Interviewer: A tyrosine on a target loop meets the first helix of this 80-residue minibinder. The target is a DUF4145 domain-containing protein from Lactobacillaceae.

Target sequence: MKIGNNYKLWQYTKDIYGGPYTCGYCGNTVTSTIGMALNHHNGSGYVKNDAPYGVFICPTCQLPTAIFPDSEGEVKQVPGAMFGNPVSNAPVDVTEIYDEAREAYSANAFTGVILLGRILLSHVAVSFGAKQGDTFQNHISYLKEHNYITANSTGWVDQIRKYGNQANHKLTINTREEAEKIIKFCEMVLKTNYEYPAIADA

Starting binder: MHFNINAPKGSEEYKEALYEMYDETYREIKDLDDEVNEIESKPKGERTEEEEEERAEKMDRIIELIALFVILAVELIKLN

Backbone model:
Amino acid sequence: MKIGNNYKLWQYTKDIYGGPYTCGYCGNTVTSTIGMALNHHNGSGYVKNDAPYGVFICPTCQLPTAIFPDSEGEVKQVPGAMFGNPVSNAPVDVTEIYDEAREAYSANAFTGVILLGRILLSHVAVSFGAKQGDTFQNHISYLKEHNYITANSTGWVDQIRKYGNQANHKLTINTREEAEKIIKFCEMVLKTNYEYPAIADA
Amino acid sequence: MHFNINAPKGSEEYKEALYEMYDETYREIKDLDDEVNEIESKPKGERTEEEEEERAEKMDRIIELIALFVILAVELIKLN
Repeated sequence: MKIGNNYKLWQYTKDIYGGPYTCGYCGNTVTSTIGMALNHHNGSGYVKNDAPYGVFICPTCQLPTAIFPDSEGEVKQVPGAMFGNPVSNAPVDVTEIYDEAREAYSANAFTGVILLGRILLSHVAVSFGAKQGDTFQNHISYLKEHNYITANSTGWVDQIRKYGNQANHKLTINTREEAEKIIKFCEMVLKTNYEYPAIADA
Repeated sequence: MHFNINAPKGSEEYKEALYEMYDETYREIKDLDDEVNEIESKPKGERTEEEEEERAEKMDRIIELIALFVILAVELIKLN
């Protein structure tokens, strides 16, 4: 395990066994062997049949995730699990919006994820030549007409429209599952239009 | 995250104040955890209503402090 050399910061860490978790910063599913135990159960900070307990240092990004039971015994994770994979070779503004959506997901702000997904698709359309300031519908039509998304994506676009209307019109909270679907679609669009073409040209 | 620290962000004074908060937060978590573990040495059915209320209040406080502790750790990592 590689951890930074800041002795003040890491003075409380020990070798502990943590079960697998999804890192709230990098989104990788990881197992950490270094961290700070938050209870004394079995001395490890994590027990297979119990919720994992401790602050675990991600072996990939070196950032701390706290995993602990609340007063009702419900396991919480701070920050929440990140969803969606990073995407390379997208424009900075597109990458920033995508990363904001992933951060909103880890903060359980699922309505925010839905709305950021709509903004993201508009920025993708503009990055490929659509008119800036056009409507979301016209940006989606642009992406379809120029084959940046397929005709088979109509179901996904309709779901994004539906979820956005729920967020604005009915004053309801979107679900985690809806946010996950939007992030997966956005990830696919970004990878097929930016990341994968760049790999082919390398 | 904005911390109520009376020093320029990035200064040595700011960094030391963050470390002080980090250490204090850790110590409070551990003290509360020890107190909760003492209460939990009794099975739930054997605890008085007062003991269970105390345990729940301390657990809620620990949860708040854990969130702060993680935030402080991340900010200190950024400053290094």

Designer: Every structure and binding effect we discuss is computed, not measured. Each variant is compared with the template, the best design so far.

Interviewer: Would the binder bind better or worse after D33I, F69Y and V70Y?

Designer: Far worse, by prediction. In helix 2, F69 rests on target M36 and V55, and V70 on target P64 and A66. Tyrosines may be too bulky or polar for that hydrophobic patch, but the variant has no reliable placement, and D33I could contribute.

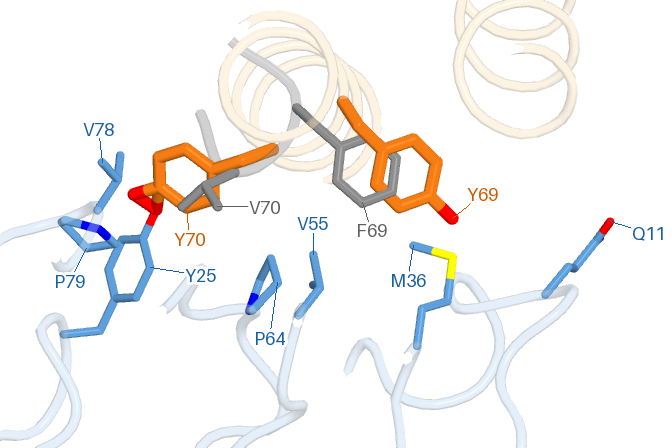
F69Y and V70Y near target M36, V55 and P64, with old side chains gray, new ones orange and target residues blue. In every panel, a dashed line is a polar contact in that particular model; the text counts only contacts that most of the models share.

Interviewer: True or false: D23V, Y26F and K30W would favor binding.

Designer: False; they are predicted to disfavor it. In helix 1, valine cannot make D23's hydrogen bonds to target Q11 and Y12. Binder F26 still meets target Y12, while W30 finds no lasting partner. The lost polar contacts may explain the decline.

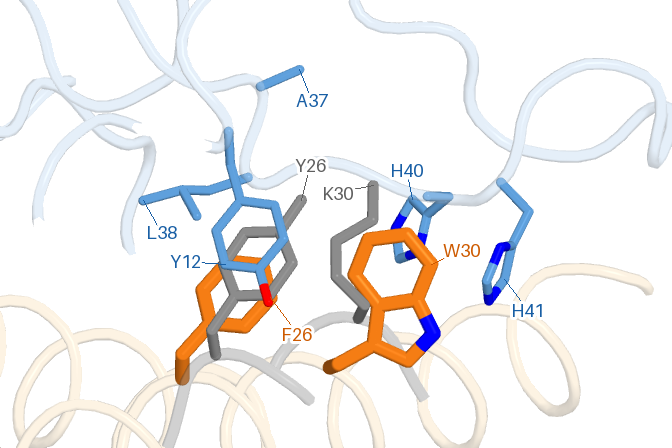
Y26F and K30W near target Y12, A37 and H40.

Interviewer: Is the Y19L, D34Q, N37G variant expected to keep, gain or lose binding?

Designer: Likely to keep it. Binder L19 retains target K8 but lets go of L9. Farther along helix 1, D33 gains a hydrogen bond to target N39's backbone and V36 reaches target H40, perhaps compensating.

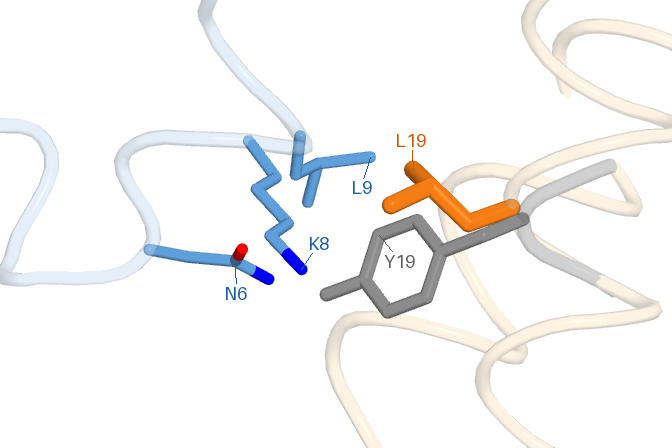
Y19L near target K8 and L9.

Interviewer: Are D33N and R55Q favorable or unfavorable?

Designer: Unfavorable, as modelled. Binder N33 settles against target L38, but Q55 lacks the arginine's hydrogen bond to target S71's backbone. Binder D60 also loses S71, suggesting a looser hold on that loop.

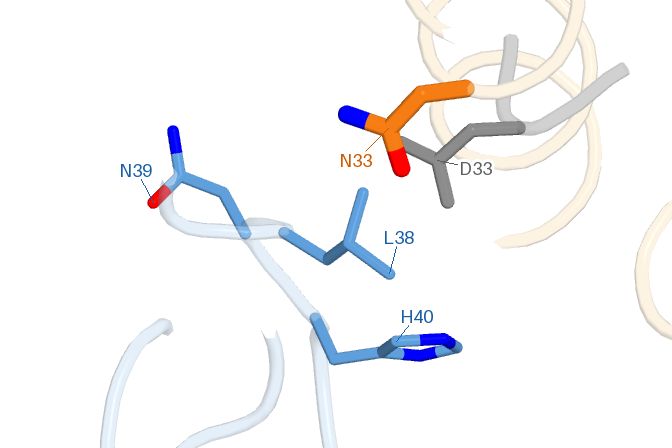
D33N near target L38, N39 and H40.

Interviewer: Assume E16A and Y22K are introduced. Is binding predicted to drop?

Designer: Yes, predicted to drop. Binder E16 forms a salt bridge with target K8, while Y22 lies against target L9 and Y12 and hydrogen-bonds to L9's backbone. The variant's placement is uncertain, and either replacement could be responsible.

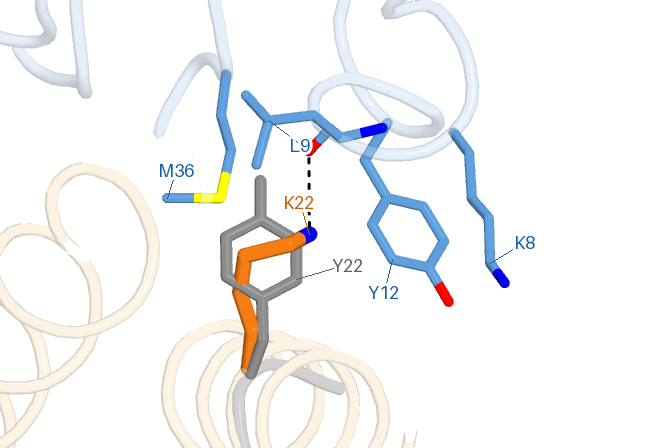
Y22K near target L9 and Y12.

Interviewer: Suppose A73K is present. Does this become a poorer binder?

Designer: No, it is predicted to be about as good. The helix 2 alanine only grazes the target; lysine reaches target W10 and P64 and hydrogen-bonds to L9's backbone. Lost packing elsewhere, including binder Y22 on target L9, may offset that.

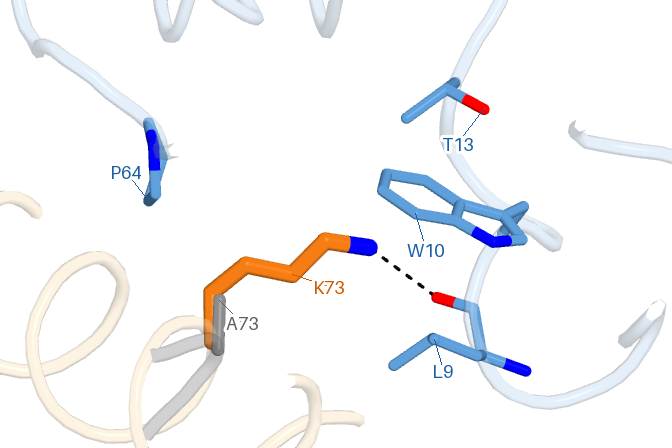
A73K near target L9, W10 and P64.

Interviewer: Would binding be better or worse after F69M and V70Y?

Designer: Far worse, the prediction says. No dependable complex shows what becomes of the packing on target M36, V55 and P64. Both variants containing V70Y fare very badly, which suggests crowding near P64, though neither isolates it.

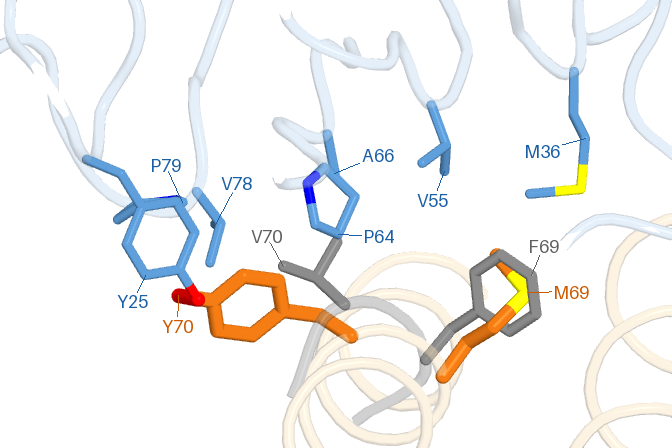
F69M and V70Y near target M36, V55 and P64.

Interviewer: True or false: Y19F with D23S would favor binding.

Designer: False; predicted binding is about unchanged. Binder F19 only brushes target K8 and L9, where tyrosine packs. Binder S23 loses target Q11 but keeps the hydrogen bond to Y12, possibly the more important partner.

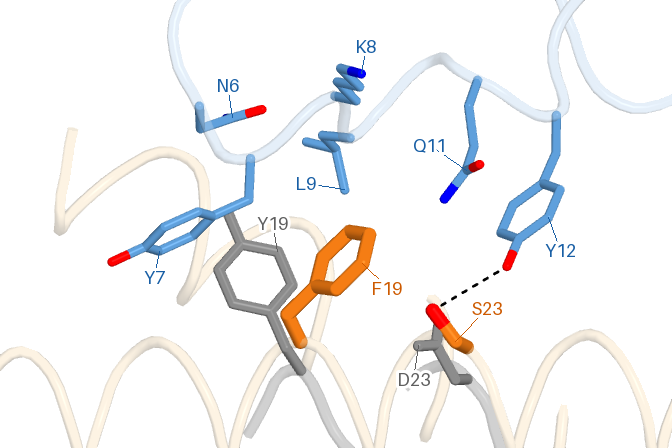
Y19F and D23S near target K8, L9, Q11 and Y12.

Interviewer: Should the Y26L, D34S variant keep, gain or lose binding?

Designer: It is expected to lose binding. Binder Y26 leans on target Y12, whereas D34 hardly reaches target H40. Removing the ring is the likelier cause, but there is no trustworthy pose to confirm it.

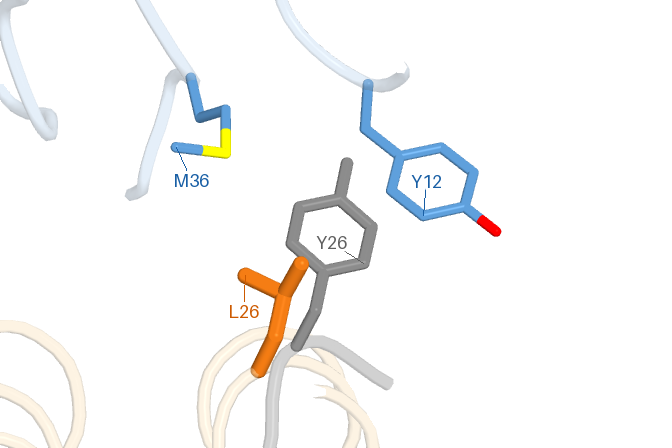
Y26L near target Y12 and M36.

Interviewer: State whether M59K with A73G is favorable or unfavorable.

Designer: Strongly unfavorable, as computed. Binder M59 sits against target P69 and S71. Lysine brings a charge there, and glycine may destabilize helix 2. With no reliable placement, both remain guesses.

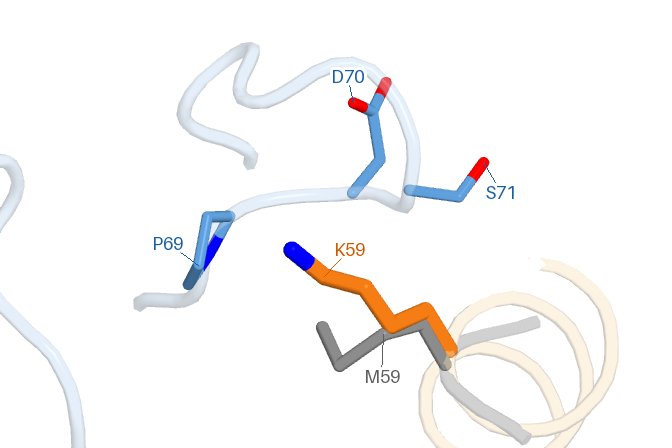
M59K near target P69, D70 and S71, with the variant laid onto the earlier design's pose.

Interviewer: Assume M59L alone. Is binding predicted to drop?

Designer: No, it's predicted to rise. Leucine keeps target S71 and trades P69 for F68 and D70. Binder I62 also gains F68, and D33 engages target L38 and N39. The branched, nonpolar side chain seems to fit better beside the phenylalanine. This becomes the template.

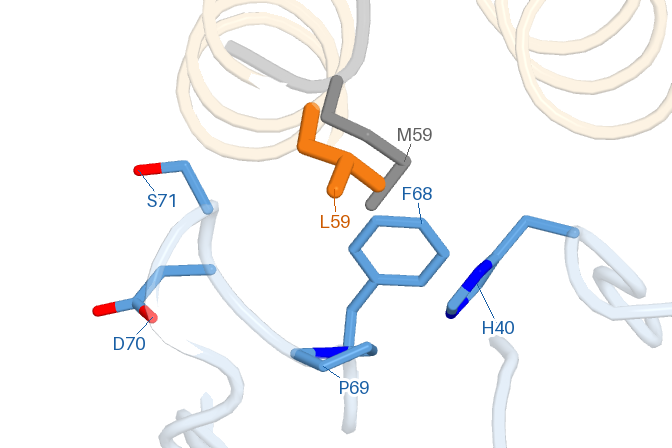
M59L near target F68, D70 and S71.

Interviewer: Suppose Y22I is added. A poorer binder?

Designer: Yes, a far poorer one by prediction. Isoleucine still touches target L9, but loses the backbone hydrogen bond and target Y12. Binder L59 also slips off target F68. A beta-branched side chain may be a poor substitute for a flat ring here.

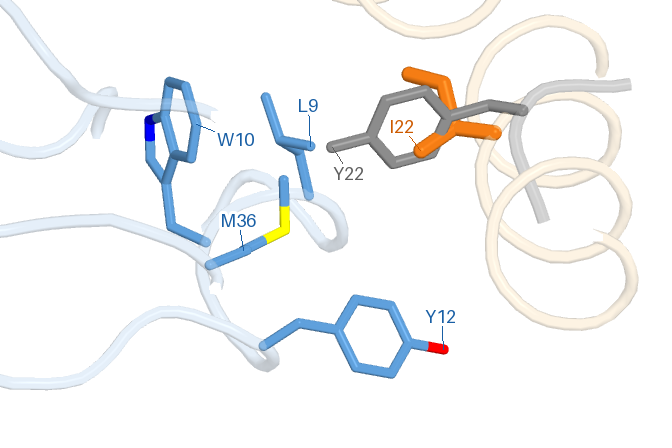
Y22I near target L9 and Y12.

Interviewer: Better or worse after E16M, D23L and Y26L?

Designer: Far worse, as modelled. These replacements remove the charge paired with target K8, the hydrogen-bonding group facing Q11 and Y12, and the ring against Y12. Hydrophobicity alone seems insufficient, though the new contacts cannot be trusted.

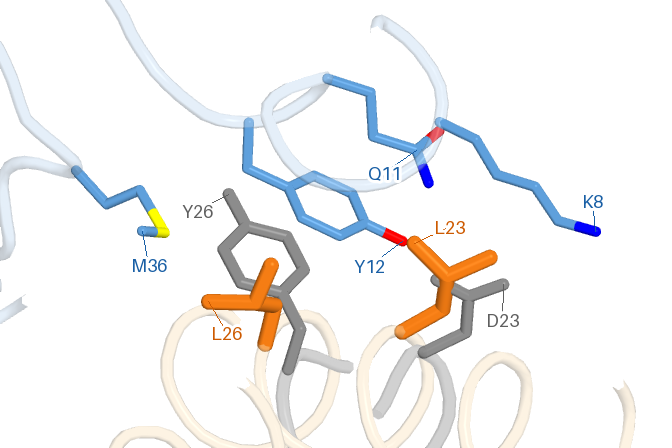
D23L and Y26L near target Q11 and Y12, with the variant laid onto the earlier design's pose.

Interviewer: True or false: relative to the template, R27H and I63L would favor binding.

Designer: True, by prediction. Binder R27 has no stable partner, whereas histidine lies against target Y12. Binder L63 meets the same target F68, D70 and K76 as isoleucine. Either the added ring or leucine's shape could help, and both enter the template.

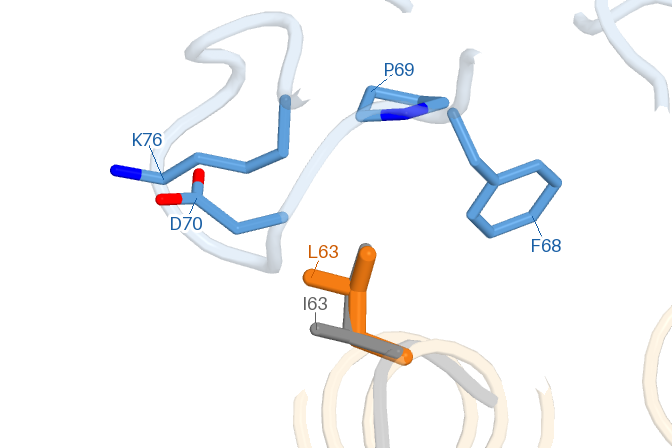
I63L near target F68, D70 and K76.

Interviewer: Is the K15I, N37L, I66L variant expected to keep, gain or lose binding?

Designer: Likely to gain it. Binder I66 touches target A66, while leucine also spans L38 and F68. Binder L37 turns a glancing contact with target N39 into packing, and D33 and L59 gain target H41. Binder I15, like the lysine, has no steady contact. Fuller packing may explain the gain, and all three are carried forward.

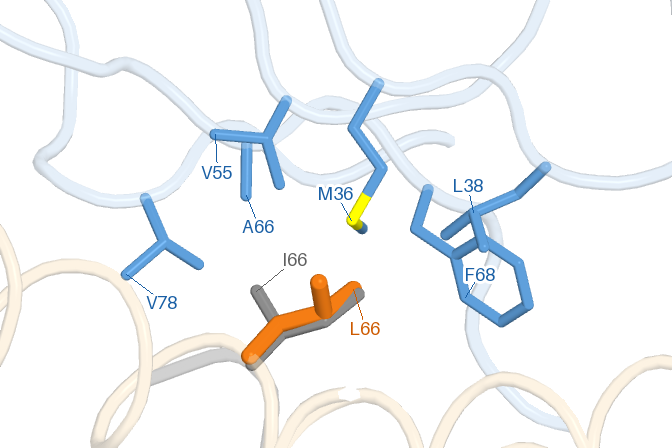
I66L near target L38, A66 and F68.

Interviewer: Is Y22H favorable or unfavorable?

Designer: Neither; it looks neutral in the prediction, so the template stays. Histidine keeps target L9 but, like isoleucine, loses the hydrogen bond and target Y12. Those contacts therefore don't explain the difference between the two; a flat ring may be what counts.

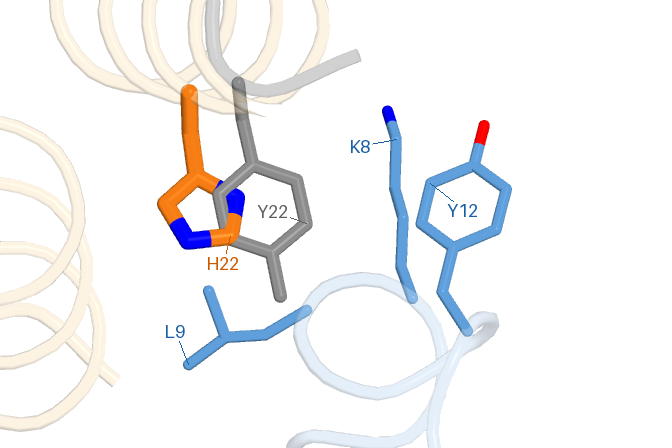
Y22H near target K8, L9 and Y12.

Interviewer: Which design is best overall?

Designer: The one carrying K15I, R27H, N37L, M59L, I63L and I66L. It is predicted to bind far better than the start, with a confidently modelled interface.

Its sequence: MHFNINAPKGSEEYIEALYEMYDETYHEIKDLDDEVLEIESKPKGERTEEEEEERAEKLDRILELLALFVILAVELIKLN

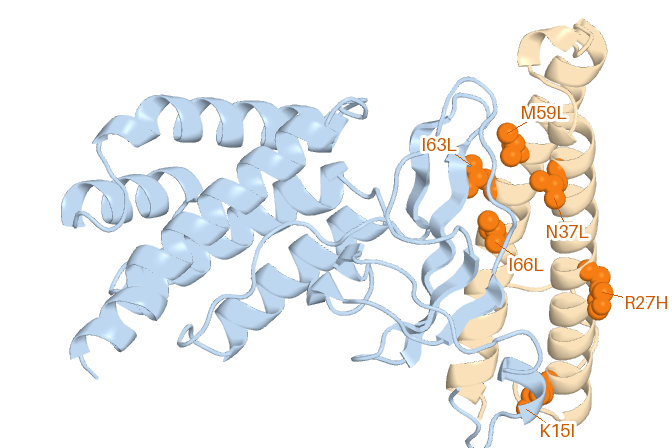
The final complex, target pale blue and binder pale orange, with side chains that differ from the start as orange spheres.

Interviewer: What does this target want from a binder?

Designer: The predictions favor a nonpolar face on helix 2, with leucines at 59, 63 and 66 around target F68; only the gain at 59 is isolated. Binder F69, V70, V74 and I77 continue that face, while D60 hydrogen-bonds to target S71.

On helix 1, they favor rings at 22, 26 and 27 near target L9 and Y12, and a hydrogen-bonding side chain at 23. Binder D33 and L37 hold the target loop around N39 through polar contacts and packing. Positions 19 and 73 appear to allow some variation.

The clearest thing to avoid is isoleucine at 22. Judging from combined replacements, the predictions also discourage tyrosine at 70, aliphatic side chains at 23 or 26, and lysine at 59 paired with glycine at 73.